User: The target is a DUF2442 domain-containing protein from Desulfosporosinus: MLFDVIEVEPLNNYKILITFENSEKKIFDVSTLINSRPRWQELKNIELFNTVKVWEGTVRWIDGQDICPKWLYDEGENYEV

The starting antibody Fv is: VH: EVQLQQSGAELVKPGASVKLSCKASGYNFLYHLMYWVKQRPGQGPEWIGEINPYRGTAKFNEKFKSKATLTVDKSSSTAYIQLSSLTSEDSAVYYCSSDAVNVKYGPYLHYWGQGTTLTVSS VL: DVVMTQTPKFLLVSAGDRVTITCKASQSVNGWVAWYQQKPGQSPKLLIYYASKRATGVPDRFTGSGYGTDFTFTISAVQAEDLAVYFCQQQRSDPWTFGGGTKLEIK

A model of the two together, with the target as the first chain:
């Protein structure tokens, strides 16, 4: 079952903390995308990186960069309290 | 504190154009989308579109694509909606709304301007 | 466009009554429904987001539930200050769409 993202918080070192609708939390490292794609390199600017928000079940930055929820779930590292 | 201060009421004739403003304060204007919403009396709101103030690019509800133009002035932290070829169907209250909220909860329409009443009368 | 069918359109109740308002979406919107209160002469105020989460400062008498197509908003004990129009909104599919509203009056 594909879980929607319902919360996101930008962290240091180009990471994001993601909460899925099933209450699981994961940390996803965006630096690989930032370093490998031209439109993603703009997110090296921390002000732009911090624009990440939840949008229609996934995460999106103000300029429209988004990440598939399945990718976030499958590649994210589990976050434990 | 976040504030969205909208321009005053307008009375215009059919066929004219009007430009309404929304001045933002209390947050970083460039890094949050600005939304525009139309509400006729006794009806639910309708989403018109959004503008990215950082790039000045807009996205529209298809229903409003030929009616509305969205712009910003970055130096004054002000968003604008221009409505063209006005008819009585355009008479409504127009709201700006910002997604400047705690990122933890996503881009909800938490902050609203006070609204601008547009009356199109022959 | 996702149609949000909101019922009832009008409610006349007494203080202390329980109020229930429903919205039905024409297709699944998962949990992406918000509820707004609009008092006379005012702009909308967000009460509930993601179907059931209360916005900051919203009293606990306001609750929401639902997932998919059927959504419910409840005021457990209505107060005189709750006189308003209430709207649902979906945020799953563009364009974002609102219900037609429920006007709540207190006698």
């Amino acid at each position: 079952m594909l879980f929607d993202v319902i919360e996101v918080e930008p962290l240091n070192n180009y990471k994001i903390l993601i909460t899925f609708e099933n209450s699981e939390k994961k940390i996803f490292d965006v630096s690989t995308l930032i370093n490998s794609r031209p439109r993603w390199q703009e997110l090296k600017n921390i002000e732009l990186f911090n624009t990440v928000k939840v949008w229609e079940g996934t995460v999106r930055w103000i300029d429209g960069q988004d990440i598939c929820p399945k990718w976030l779930y499958d590649e994210g590292e589990n976050y434990e309290v | 504190e976040v504030q969205l201060q909208q321009s005053g009421a307008e009375l215009v004739k059919p066929g004219a154009s009007v430009k309404l403003s929304c001045k933002a304060s209390g947050y970083n204007f460039l890094y949050h989308l600005m939304y525009w919403v139309k509400q006729r009396p006794g009806q639910g709101p309708e989403w018109i579109g959004e503008i990215n103030p950082y790039r000045g690019t807009a996205k529209f509800n298809e229903k409003f694509k030929s009616k509305a133009t969205l712009t910003v002035d970055k130096s004054s932290s002000t968003a604008y909606i221009q409505l063209s070829s006005l008819t009585s169907e355009d008479s409504a209250v127009y709201y700006c709304s910002s997604d400047a909220v705690n990122v933890k909860y996503g881009p909800y329409l938490h902050y609203w301007g006070q609204g601008t009443t547009l009356t199109v009368s022959s | 466009d996702v149609v949000m069918t909101q019922t009832p359109k009008f409610l006349l109740v007494s203080a202390g009554d329980r109020v229930t308002i429903t919205c039905k979406a024409s297709q699944s919107v998962n949990g992406w429904v918000a509820w707004y209160q609009q008092k006379p002469g005012q702009s909308p105020k967000l009460l509930i987001y993601y179907a059931s989460k209360r916005a900051t400062g919203v009293p606990d008498r306001f609750t929401g539930s639902g997932y998919g197509t059927d959504f419910t908003f409840t005021i457990s004990a209505v107060q005189a200050e709750d006189l308003a129009v209430y709207f649902c909104q979906q945020q799953r599919s563009d364009p974002w769409t609102f219900g037609g509203g429920t006007k709540l009056e207190i006698k």

Where do they meet?

Model: The heavy chain covers helical Glu47, Leu48 and Thr51, strand residues Lys53 and Arg60, and loop residues Ile62 and Asp63. The light chain faces Ile6 and the acidic Asp4, Glu21 and Glu56. Antibody residues carry H: or L: and are numbered sequentially along each chain; unprefixed residues are the target's. All structures and binding changes here are computed, not measured.

User: Each step is compared with the incumbent, the best design so far. What does H:Y31I/L:R92N do?

Model: It is predicted to bind far worse. H:Tyr31 in CDR-H1 rests against Glu47, Leu48 and Thr51, while L:Arg92 in CDR-L3 forms a salt bridge with Asp4 and hydrogen-bonds to the Glu56 backbone. The variant cannot be placed reliably, and either replacement could be responsible.

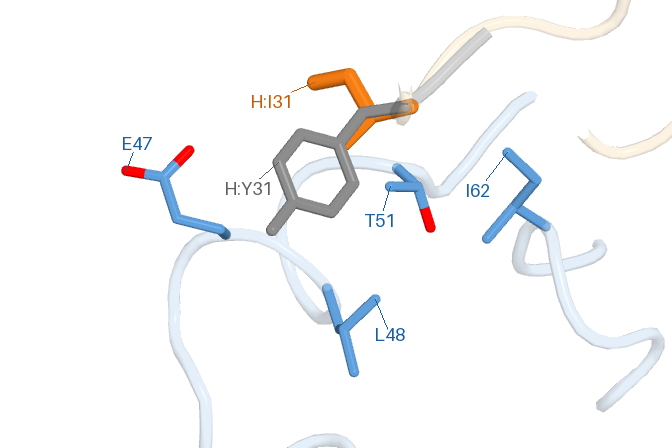
H:Y31I overlaid on the earlier pose near Glu47, Leu48 and Thr51, with the old side chain gray, the new one orange and target residues blue. The close-ups each come from a single predicted structure, whose polar contacts are dashed; a bond that most other predictions lack is treated as absent in the text.

User: And H:L30F/H:D99K?

Model: The pair is predicted to weaken binding greatly, leaving no trustworthy arrangement. H:Leu30 in CDR-H1 only grazes Ile62, and H:Asp99 in CDR-H3 lies against Lys53. Lysine facing lysine could repel, but the added phenylalanine may also contribute.

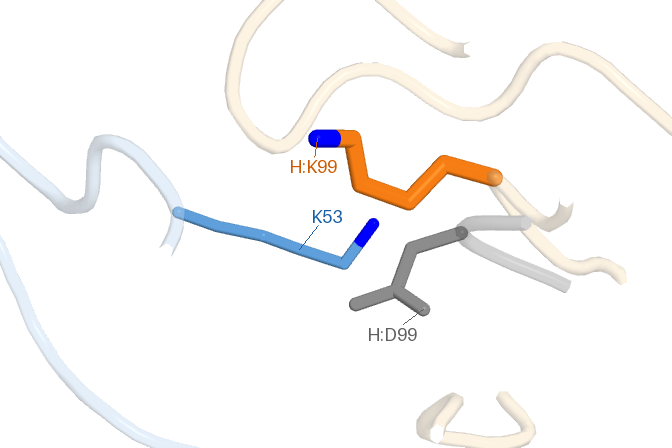
H:D99K overlaid on the earlier pose beside Lys53.

User: What about H:R55G in CDR-H2?

Model: Predicted binding is far worse. H:Arg55 lies along Asp63 and forms salt bridges with it and Glu42; with glycine, the complex is too uncertain to read. Glycine removes the entire side chain and loosens the backbone, so this does not show that the charge matters.

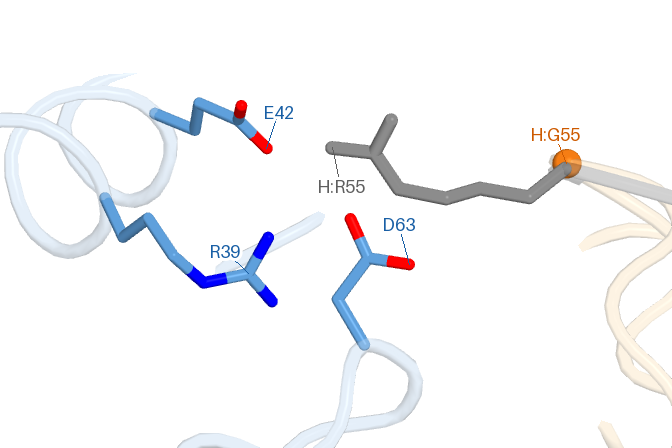
H:R55G overlaid on the earlier pose near Arg39, Glu42 and Asp63.

User: How does H:Y105R/L:Q91S fare?

Model: It is predicted to strengthen binding and becomes the incumbent. In CDR-H3, H:Tyr105 only brushes Glu7, whereas H:Arg105 reaches Val8, Pro10 and Lys53, hydrogen-bonds to the backbones of Asn50 and Val52, and pairs its own backbone with Val54's. Arginine's long reach and hydrogen-bond donors suit exposed carbonyls. L:Ser91 in CDR-L3, like the glutamine before it, hardly meets Glu56. The contacts point toward arginine, though neither replacement is tested alone.

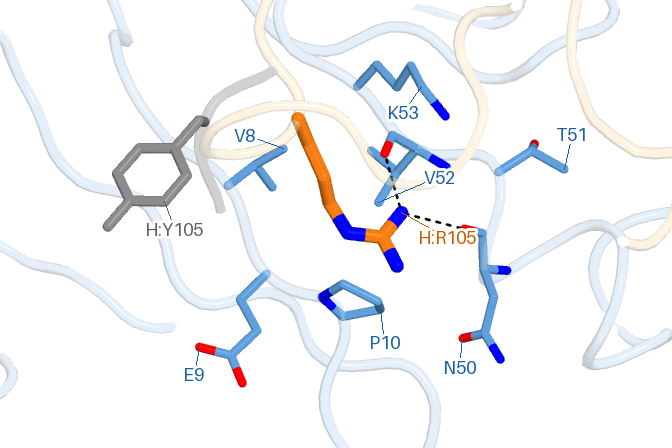
H:Y105R among Val8, Pro10, Asn50, Val52 and Lys53, with the old binder overlaid on the new pose.

User: What happens with L:N30M/L:Y50H?

Model: This variant is predicted to bind worse. In CDR-L1, methionine still touches Asp4 but loses the hydrogen bond from L:Asn30. In CDR-L2, histidine keeps the Ile6 contact of L:Tyr50 but not its hydrogen bond to Glu21. H:Arg105 also loses Val8, Pro10 and Asn50. The acids probably prefer well-placed donors, but the blame cannot be divided.

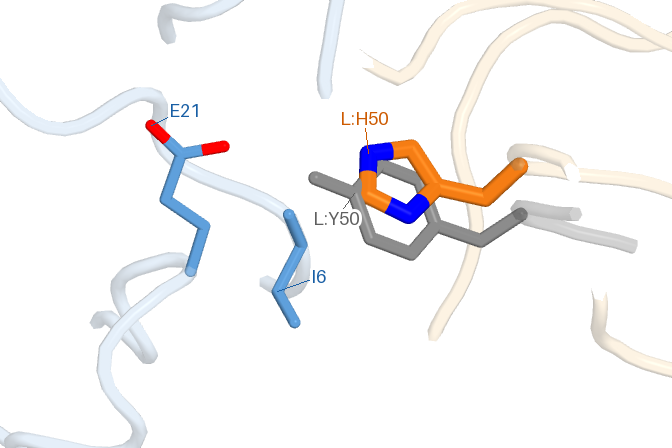
L:Y50H beside Ile6 and Glu21.

User: And H:Y31K?

Model: Binding is predicted to weaken. Lysine keeps Thr51 but gives up Glu47 and Leu48, suggesting that a broad ring covers this helical surface better. CDR-H3 contacts shift too: H:Lys104 trades Glu7 for a Glu9 salt bridge and a backbone bond to Val8, while H:Arg105 trades Val8 and Pro10 for Glu7.

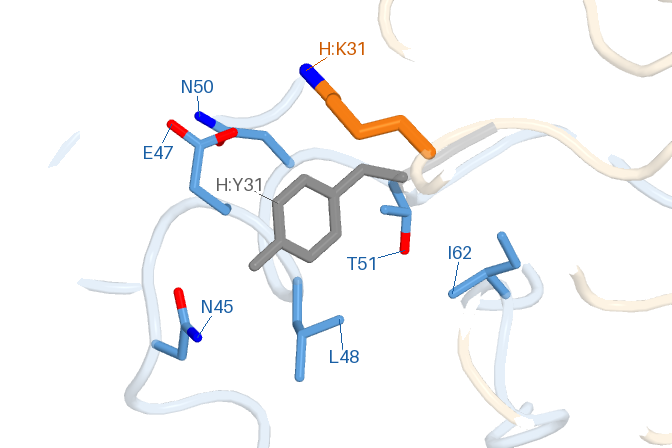
H:Y31K near Glu47, Leu48 and Thr51.

User: What does H:L33Y do in CDR-H1?

Model: It is predicted to bind much worse. H:Leu33 nestles against Ile62, whereas the tyrosine touches Lys70 and Trp71 and hydrogen-bonds to Asp74, with the antibody sitting differently on the target. The larger ring may not fit the original site.

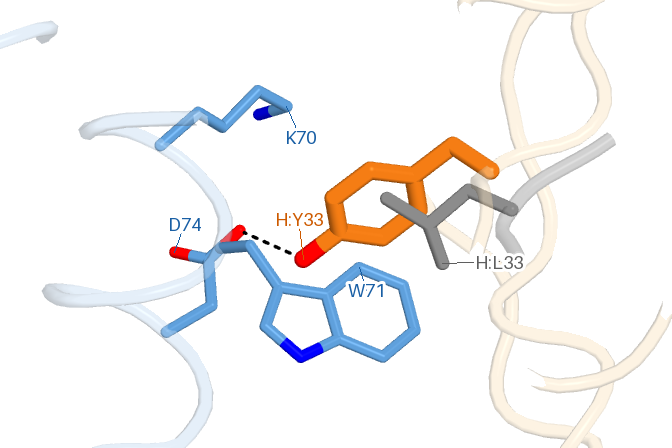
H:L33Y near Lys70, Trp71 and Asp74, with the old binder overlaid on the new pose.

User: How about H:D99M?

Model: A large loss of binding is predicted. In the incumbent, H:Asp99 forms a salt bridge with Lys53, which neutral methionine cannot supply. No dependable complex emerges, so the missing charge is an inferred cause.

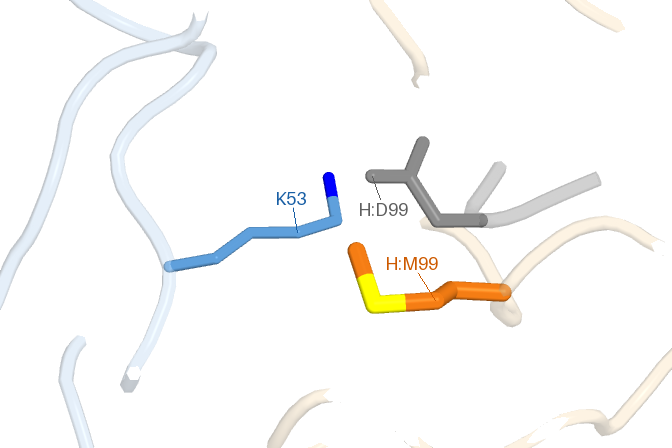
H:D99M overlaid on the earlier pose beside Lys53.

User: And L:W32F in CDR-L1?

Model: Phenylalanine is predicted to bind better, and joins the incumbent. L:Trp32 hydrogen-bonds to Asp4 and contacts Ile6 and Val54. L:Phe32 gives up that bond but sits against all of those residues and Gly57. The smaller ring seems to fit this largely nonpolar patch well enough to offset the loss.

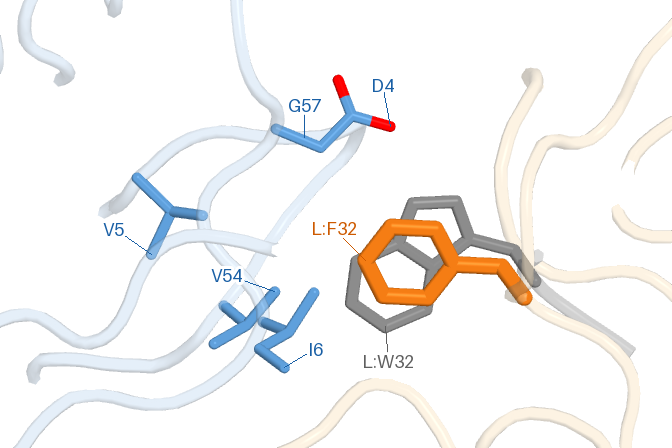
L:W32F among Asp4, Ile6, Val54 and Gly57.

User: What follows from L:D94N in CDR-L3?

Model: It is predicted to weaken binding. L:Asp94 sits near the like-charged Glu56, but also hydrogen-bonds to it through the backbone. Asparagine removes the repulsion yet scarcely reaches Glu56, so the lost bond may outweigh the relief.

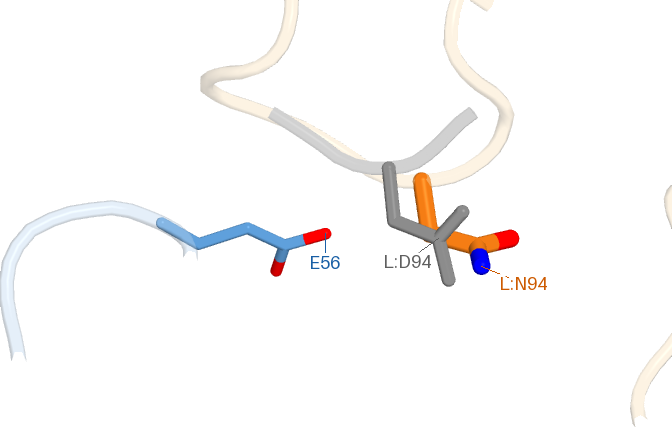
L:D94N beside Glu56.

User: What about H:D99F?

Model: This is predicted to bind far worse. Phenylalanine still touches Lys53, without the salt bridge, and L:Phe32 loses Ile6. Together with the methionine result, this suggests that nonpolar contact cannot substitute for the acid.

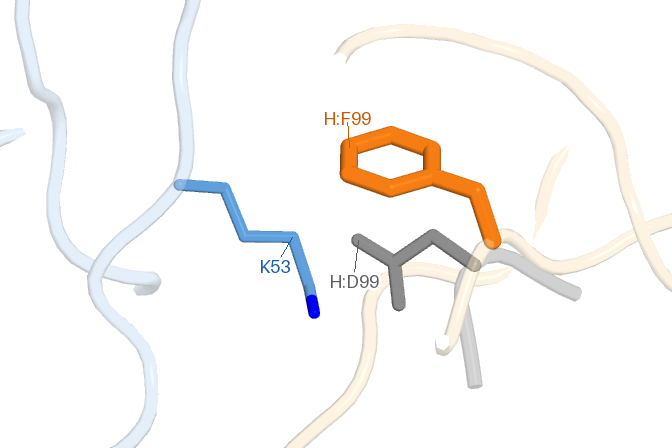
H:D99F beside Lys53.

User: And H:E50K in CDR-H2?

Model: Predicted binding is essentially unchanged, so the incumbent stays. H:Glu50 has a salt bridge with Arg60, while lysine merely skims Trp55. That bridge apparently adds little overall, and the contacts do not explain why charge reversal is tolerated.

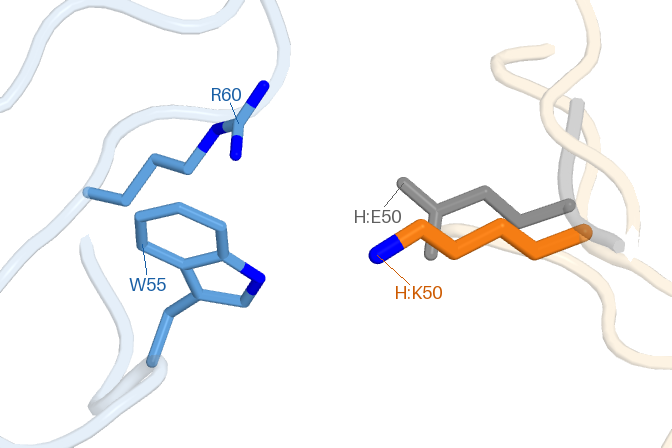
H:E50K near Trp55 and Arg60.

User: How does H:R55L fare?

Model: It is predicted to strengthen binding and is carried forward. Leucine stays against Asp63 but forfeits the salt bridges to it and Glu42. H:Asn52 loses its hydrogen bond to Asp63, while H:Tyr54 gains contact with Ile62. Given glycine's result in an earlier background, this position seems to need a side chain's bulk more than a charge.

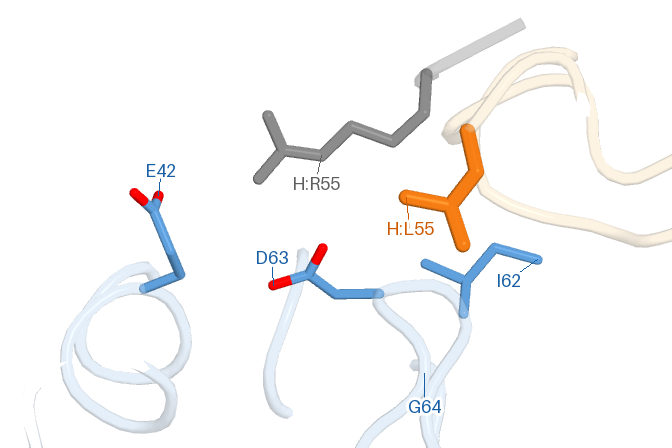
H:R55L near Glu42, Ile62 and Asp63.

User: What does H:K59I/H:K104E do?

Model: Binding is predicted to weaken sharply, with no credible placement on the target. H:Lys59 in CDR-H2 sits near the like-charged Arg60, and H:Lys104 in CDR-H3 lies against Glu7. Glutamate could be repelled by Glu7 and nearby Glu9, but the effect of isoleucine cannot be separated.

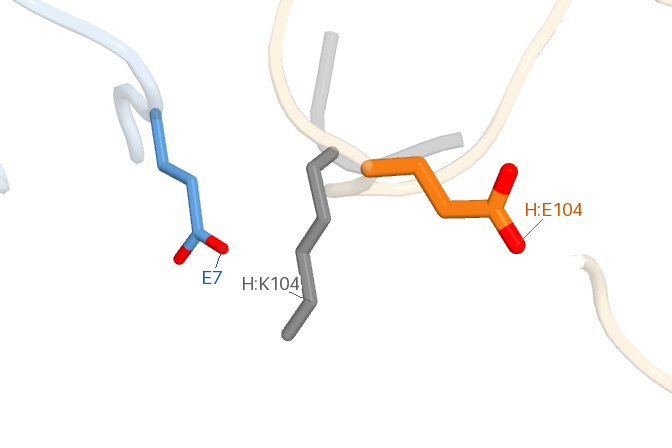
H:K104E overlaid on the earlier pose beside Glu7.

User: And H:Y31S?

Model: Serine is predicted to bind worse. It loses Glu47 and Leu48 and only grazes Thr51 and Ile62. H:Asp99 gains a backbone hydrogen bond to Lys53, which apparently cannot make up for the missing ring.

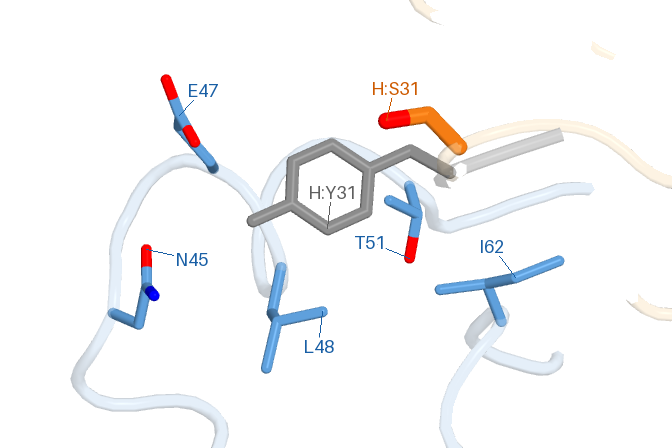
H:Y31S near Glu47, Leu48, Thr51 and Ile62.

User: Which design comes out best?

Model: The one carrying H:R55L/H:Y105R/L:W32F/L:Q91S. It is predicted to bind far better than the start, with a confidently modelled interface.

Its sequence is: VH: EVQLQQSGAELVKPGASVKLSCKASGYNFLYHLMYWVKQRPGQGPEWIGEINPYLGTAKFNEKFKSKATLTVDKSSSTAYIQLSSLTSEDSAVYYCSSDAVNVKRGPYLHYWGQGTTLTVSS VL: DVVMTQTPKFLLVSAGDRVTITCKASQSVNGFVAWYQQKPGQSPKLLIYYASKRATGVPDRFTGSGYGTDFTFTISAVQAEDLAVYFCQQSRSDPWTFGGGTKLEIK

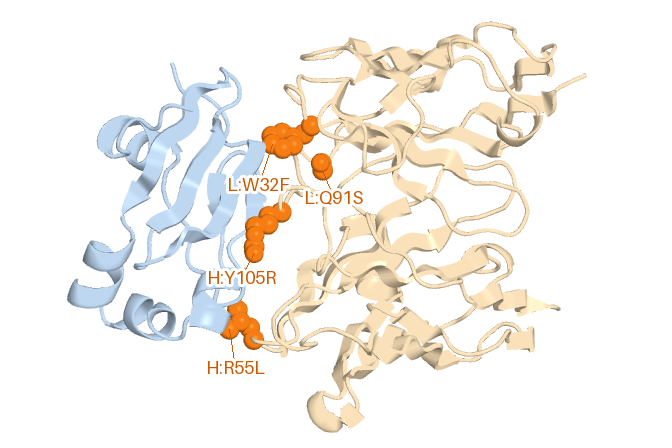
The final complex, with the target pale blue, the binder pale orange and side chains that differ from the start as orange spheres.

User: What does this target want from a binder?

Model: The predictions favor an acid at H:99 facing Lys53, a tyrosine ring at H:31 over Glu47, Leu48 and Thr51, and leucine at H:33 against Ile62. They prefer moderately sized nonpolar groups at H:55, beside Asp63, and L:32, over Ile6 and Val54. Arginine at H:105, reaching the Asn50 and Val52 backbones, is favored in combination with L:Ser91. L:Asp94 is worth keeping despite nearby Glu56.

With less certainty, since they change only in pairs, the predictions support donors at L:30 and L:50 for Asp4 and Glu21, and positive residues at L:92 and H:104 for Asp4 and Glu7. They argue against neutralizing H:99, losing the ring at H:31, tyrosine at H:33 and glycine at H:55. Salt bridges need judging individually: the one to Lys53 appears central, while those from H:50 and H:55 look dispensable.